# Fitting a minibinder to a Pseudomonas DUF2218 protein

How do you get a protein to hold on to a surface crowded with arginine, lysine and histidine? These side chains are comfortable in water, and a binder has to compensate them for the water it displaces. That is the problem posed by a largely helical site on our target, a DUF2218 domain-containing protein from Pseudomonas.

Here is the target: MTISRATVQTDQPGRYILRLSKHWGHKFAVTFDNERSHIDLGDSICELVADSNALHVVLHAPDELTDELQVVIAEHLQRFAPRETQLSFVWTQDNEQGNLKA

And here is the starting minibinder, 93 residues long: SSEEYRQDLFETAVRLLEDDIDKVISIIREAVKELEEKGKYPSLAKSAKNFLKSVDSGNFSDEEKVEIFKKELRGLSEKDLDYLHYILIEGLQ

Predicted complex (target, then binder):
Amino acid sequence: MTISRATVQTDQPGRYILRLSKHWGHKFAVTFDNERSHIDLGDSICELVADSNALHVVLHAPDELTDELQVVIAEHLQRFAPRETQLSFVWTQDNEQGNLKA
Amino acid sequence: SSEEYRQDLFETAVRLLEDDIDKVISIIREAVKELEEKGKYPSLAKSAKNFLKSVDSGNFSDEEKVEIFKKELRGLSEKDLDYLHYILIEGLQ
């Protein structure tokens, strides 16, 4: 299991929480409010956390799925952006947590 | 607010169509079959069918097809537009 993170600069973090949570709520188990979301993708978990000027994205995924899911999340969030708004994603990985398979 | 969210969903659906008109129309054709079989979103199914029927009735430009889409789907509820948005995003992956 890999934990990876992206901090997305936006003055509307709640927009992305609402849009992604509603979208994936059709397919997955999702719990969310105005400030955070927890999305159970099955073998992976996507979490969103609102900050005053940023959206914090956390992905828990198997190592082999991490790159693909980072792209999927980024593409979904970009589609939810207002016209002419370009989101920037810089993914970092947590080295401390490594693989936590039971 | 509900109306701001509904309008935002509608505008996003229009943008998705403008960005890839043939693919979105293809996704809508498949979706209508399932919507009619399941019966869960009858207003969406009807509006989507009317859109496809209108688009298929002539040789329209992409711009004209976008205007037909707006005309037929503008009045959909938040619930219907939320599901439309879901099927469009899933189909475009």

Every structure and binding outcome here is a computational prediction, and none comes from an assay. A script picks the mutations, and each variant is built from and compared with the best design so far, which we will call the working design.

## 1. L9Y

We begin in the binder's first helix with L9Y, and the result is a predicted loss. Leucine only grazes target R19, whereas tyrosine rests against it, and binder E78 picks up a salt bridge to target K22. The added contacts don't explain the loss, though the ring may be awkward to accommodate. We keep leucine.

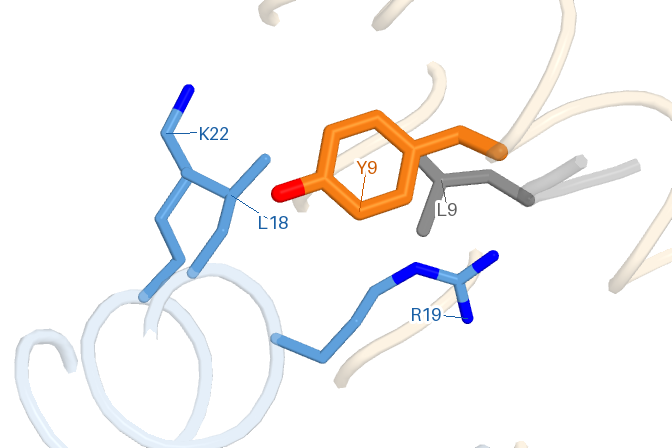
L9Y with target L18, R19 and K22, showing the old side chain in gray, the new one in orange and target residues in blue. Each close-up shows one of several predicted models, with close polar atoms joined by dashes; the text goes by what most predictions agree on, which may be fewer bonds.

## 2. D82Q

Over in helix 5, D82Q scores far below the working design. Aspartate forms a hydrogen bond with target H26, but with glutamine the binder cannot be placed reliably. Glutamine can make hydrogen bonds too, so its extra length may be the difficulty.

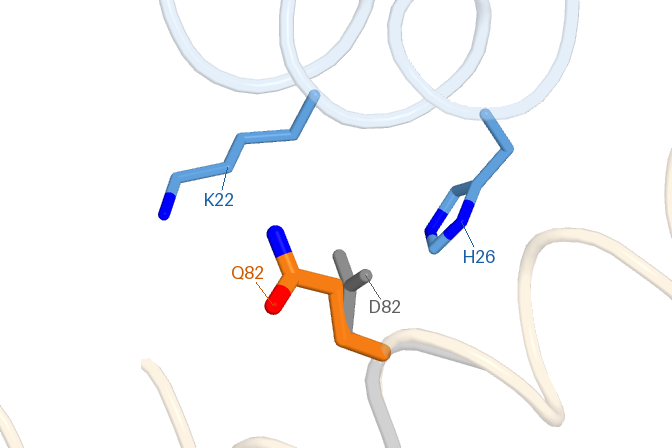
D82Q laid onto the earlier design's pose, with target K22 and H26.

## 3. E90P

Further along helix 5, E90P leaves the prediction about unchanged. Glutamate lies against target H23, hydrogen-bonds to it and pairs with target K27. Proline gives this up for a backbone hydrogen bond to target H76.

Meanwhile, binder L92 settles against target W24 and F28, binder Q93 loses its hydrogen bond to target H76, and binder K23 approaches the similarly charged target R79. These changes may cancel out. Glutamate stays.

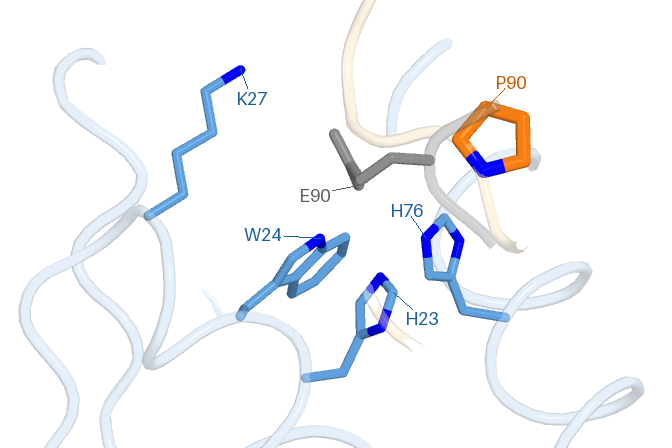
E90P with target H23, W24, K27 and H76.

## 4. R15V

R15V, in the binder's first helix, brings a predicted loss. Arginine reaches across to hydrogen-bond with the backbone of target A81 and lies along target R83, while valine hardly reaches R83. Elsewhere, binder E78 gains a salt bridge to target K22, and binder E90 loses its bridge to target K27. Arginine's length and hydrogen bonding probably earn it its place, even beside another positive charge.

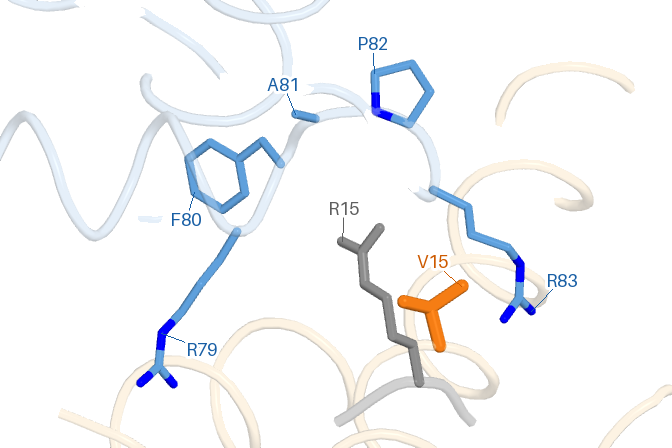
Binder R15V with target R79, F80, A81, P82 and R83.

## 5. Y86N

Back in helix 5, Y86N produces a large predicted loss. The tyrosine ring sits against target H23 and H26, and the asparagine variant has no dependable binding arrangement. A small amide presumably cannot replace the broad surface that a ring offers these histidines.

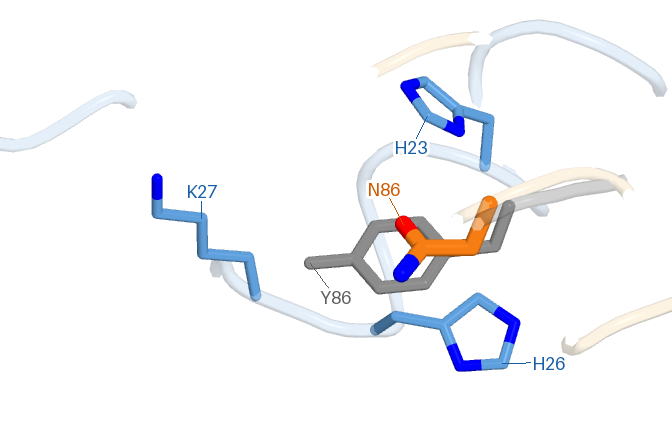
Y86N with target H23, H26 and K27.

## 6. Y86T

At the same position, Y86T scores far below the working design. Again the model cannot settle how the binder sits. Threonine is probably too short to cover target H23 and H26 as tyrosine does, and its branching next to the backbone is generally unfavorable in a helix.

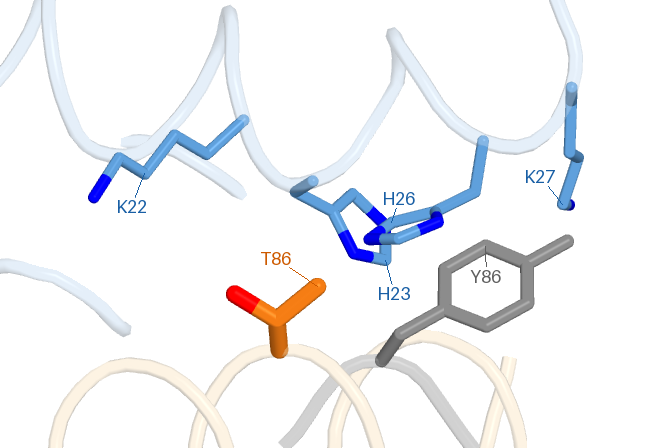
Y86T with target K22, H23, H26 and K27.

## 7. H85E

Next door, H85E gives a large predicted gain. Histidine hydrogen-bonds to target R19 and leans on target F80, while glutamate forms a salt bridge with R19. A carboxylate complements arginine in both charge and hydrogen-bond geometry. That seems to outweigh the packing lost here and between binder E90 and target H23. We carry H85E forward.

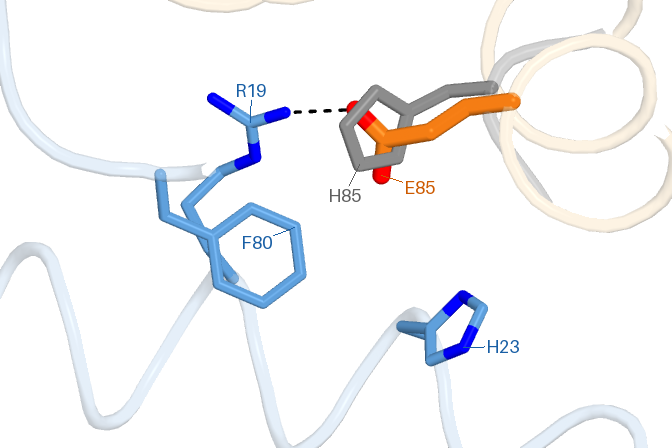
H85E with target R19, H23 and F80.

## 8. L16D

In helix 1, L16D scores about level with the new working design. Leucine only brushes target R79, and aspartate makes a salt bridge with it. So a new charge pair is no guarantee of progress, perhaps because the attraction only repays the cost of taking both charges partly out of water. Leucine remains.

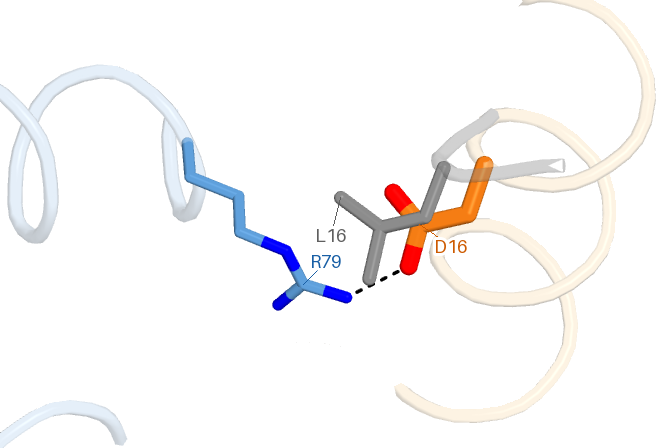
L16D with target R79.

## 9. E18L

Two residues along, E18L makes no appreciable difference to the prediction. Glutamate's salt bridge to target R83 disappears, and leucine finds no lasting contact. Binder Y83 gains packing against target H26, while binder R15 comes close to the target's own R15, a pairing of like charges. The bridge looks dispensable, but we retain glutamate.

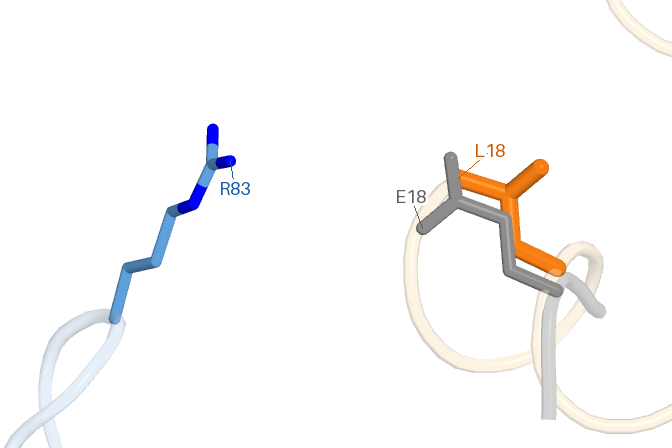
E18L with target R83.

## 10. L76M

Now we move to a binder loop, where L76M scores above the working design. Neither leucine nor methionine keeps up any contact with the target, so the interface changes lie elsewhere. Binder Y83 gains packing against target H26. Binder E90 loses its salt bridge to target K27, but now rests on target H23 and hydrogen-bonds to target H76.

The more flexible methionine may let nearby helix 5 seat differently, although the contacts don't establish that. L76M joins H85E in the working design.

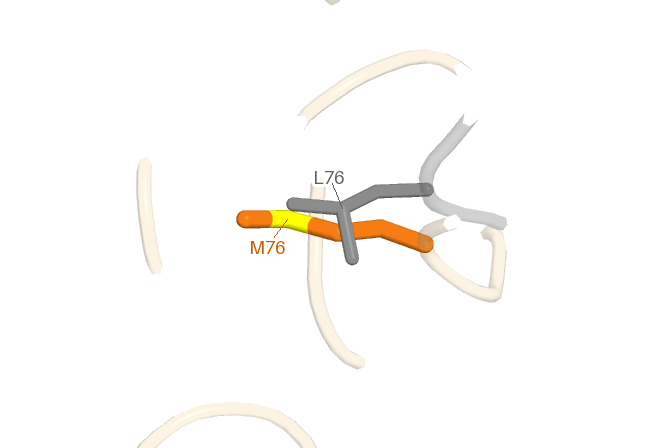
L76M, with no target residue close enough to draw.

## 11. L9W

Returning to helix 1, L9W causes a large predicted loss. Where leucine skims target R19, tryptophan presses against both R19 and K22. Binder Y5 loses exactly those partners and picks up target R15. In helix 5, binder Y86 and E90 gain contacts with target K27, but E90 loses its hydrogen bond to target H23.

Both rings tried at position 9 touch more of the target and fare worse than leucine. That suggests extra bulk here disturbs the surrounding fit.

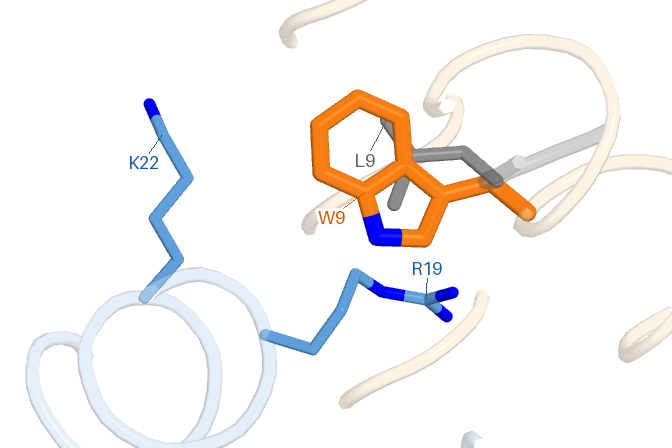
L9W with target R19 and K22.

## 12. D82S

D82S, in helix 5, yields a predicted gain. Serine keeps the hydrogen bond that aspartate makes to target H26, so a negative charge is evidently unnecessary. Recall glutamine here: together, the results suggest a preference for a short polar side chain. Serine may also be cheaper to shield from water than aspartate, though the contacts alone don't separate them. We carry D82S forward.

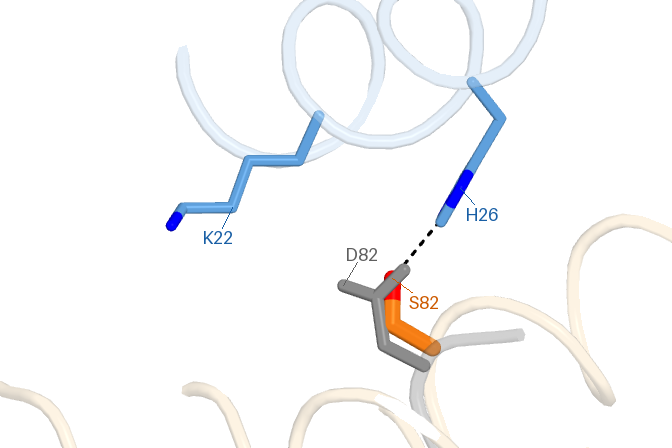
D82S with target K22 and H26.

## 13. E37K

E37K reverses a charge in helix 2, and the prediction holds about steady. Neither side chain has a persistent contact with the target, so this charge is probably too remote to matter. The working design keeps glutamate.

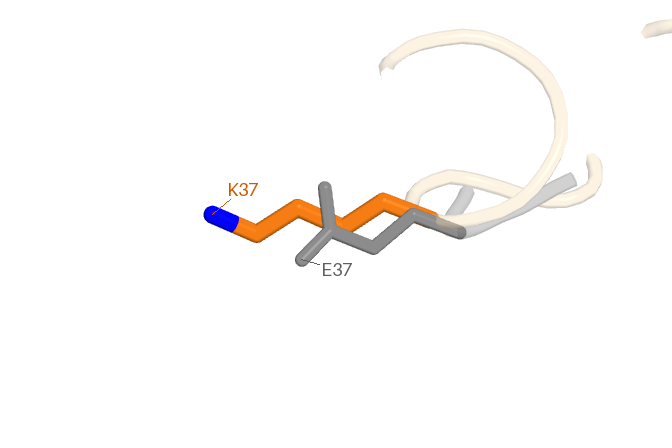
E37K, with no target residue near enough to show.

## 14. L88I

With L88I in helix 5, the variant roughly ties with the working design. Neither isomer engages the target consistently. Moving the branch point preserves size and hydrophobic character, which the binder appears to tolerate. We stay with leucine.

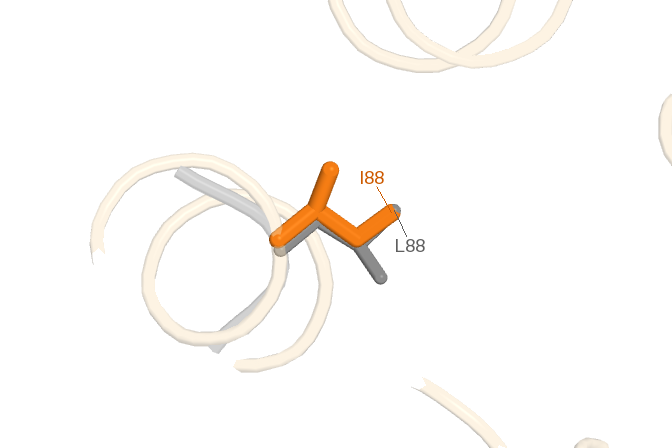
L88I, with no target residue within drawing range.

## 15. Y86F

Y86F removes the tyrosine hydroxyl and scores about the same as the working design. Phenylalanine still lies against target H23 and H26 and adds K27, while binder I89 gains packing with target H76. Set beside asparagine and threonine, this points to the ring as the useful part of tyrosine. With no gain to adopt, tyrosine stays.

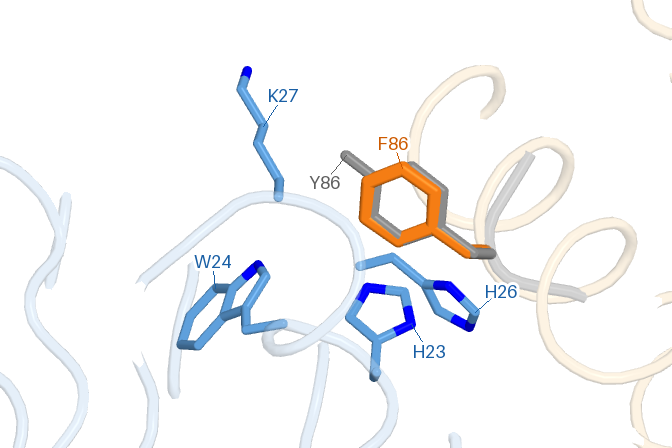
Y86F with target H23, W24, H26 and K27.

## 16. E85K

E85K reverses the neighboring charge, and the predicted loss is large. Glutamate pairs with target R19, whereas the lysine variant yields no trustworthy complex. Repulsion is the likely reason, and it fits the whole series here: negative glutamate ranks first, mostly neutral histidine still makes a hydrogen bond, and positive lysine leaves the placement uncertain.

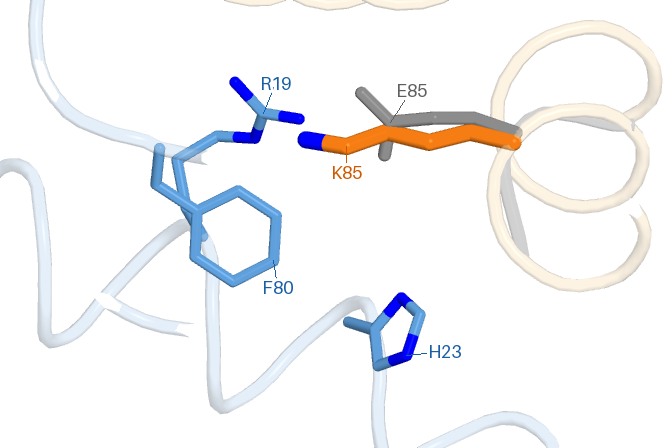
E85K laid onto the earlier design's pose, with target R19, H23 and F80.

## 17. Y86R

Y86R scores far below the working design. Like tyrosine, arginine contacts target H23 and H26, and it even adds a hydrogen bond to H26. But look at its neighbors on the binder: S82 loses its hydrogen bond to target H26, Y83 loses its packing there, and E90 loses its hydrogen bond to target H23. A flexible, positive side chain seems unable to support the arrangement that a neutral ring does.

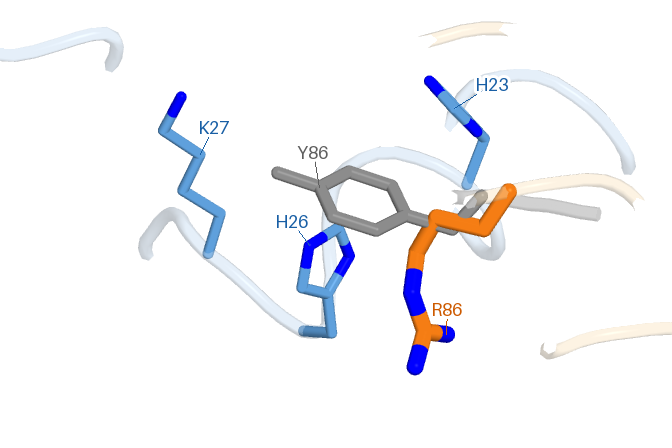
Y86R with target H23, H26 and K27.

## 18. E18V

In helix 1, E18V is essentially neutral in the prediction. The salt bridge to target R83 goes, and valine makes no sustained contact in its place. As with leucine, we infer that this bridge contributes little overall. The working design is unchanged.

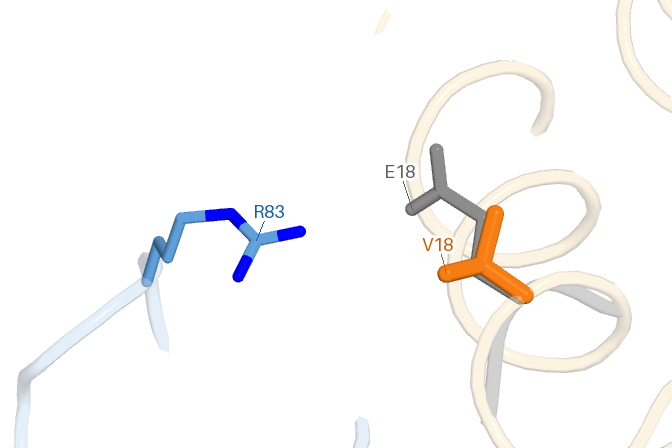
E18V with target R83.

## What this target asks of a binder

The best design overall carries L76M, D82S and H85E. It shows a large predicted gain over the start, and its interface is modelled with confidence.

Here is its sequence: SSEEYRQDLFETAVRLLEDDIDKVISIIREAVKELEEKGKYPSLAKSAKNFLKSVDSGNFSDEEKVEIFKKELRGMSEKDLSYLEYILIEGLQ

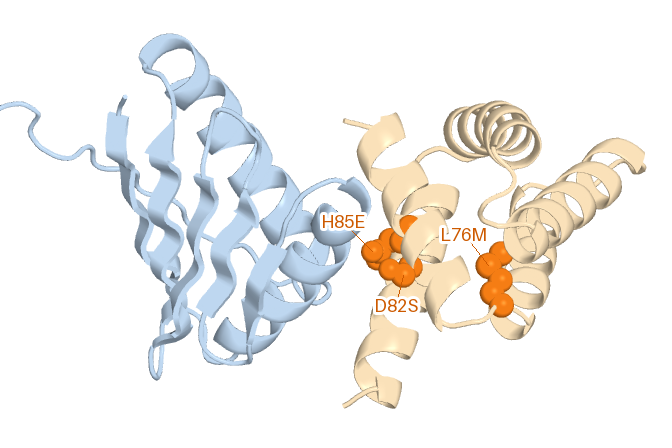
The whole final complex, with the target in pale blue, the binder in pale orange and the side chains changed by L76M, D82S and H85E as orange spheres.

The predictions favor an interface built around binder helix 5. They call for a carboxylate at position 85 facing target R19, a neutral aromatic ring at 86 against target H23 and H26, and a short polar group at 82, preferably serine, bonding to H26. Binder Y83, I89, E90 and Q93 extend that surface, although only E90 is varied here, and it tolerates proline. In the nearby binder loop, methionine is favored over leucine at 76, apparently indirectly.

In helix 1, the predictions favor arginine at 15, reaching the backbone of target A81. Binder Y5 lies against target L18, R19 and K22, and binder D8 pairs with target R15, but neither is tested by mutation. Salt bridges from binder positions 16 and 18 appear optional.

As for what to avoid in the binder, the predictions argue against positive charge at 85 or 86, small polar residues at 86, the longer glutamine at 82, the short valine at 15, and bulky rings at 9.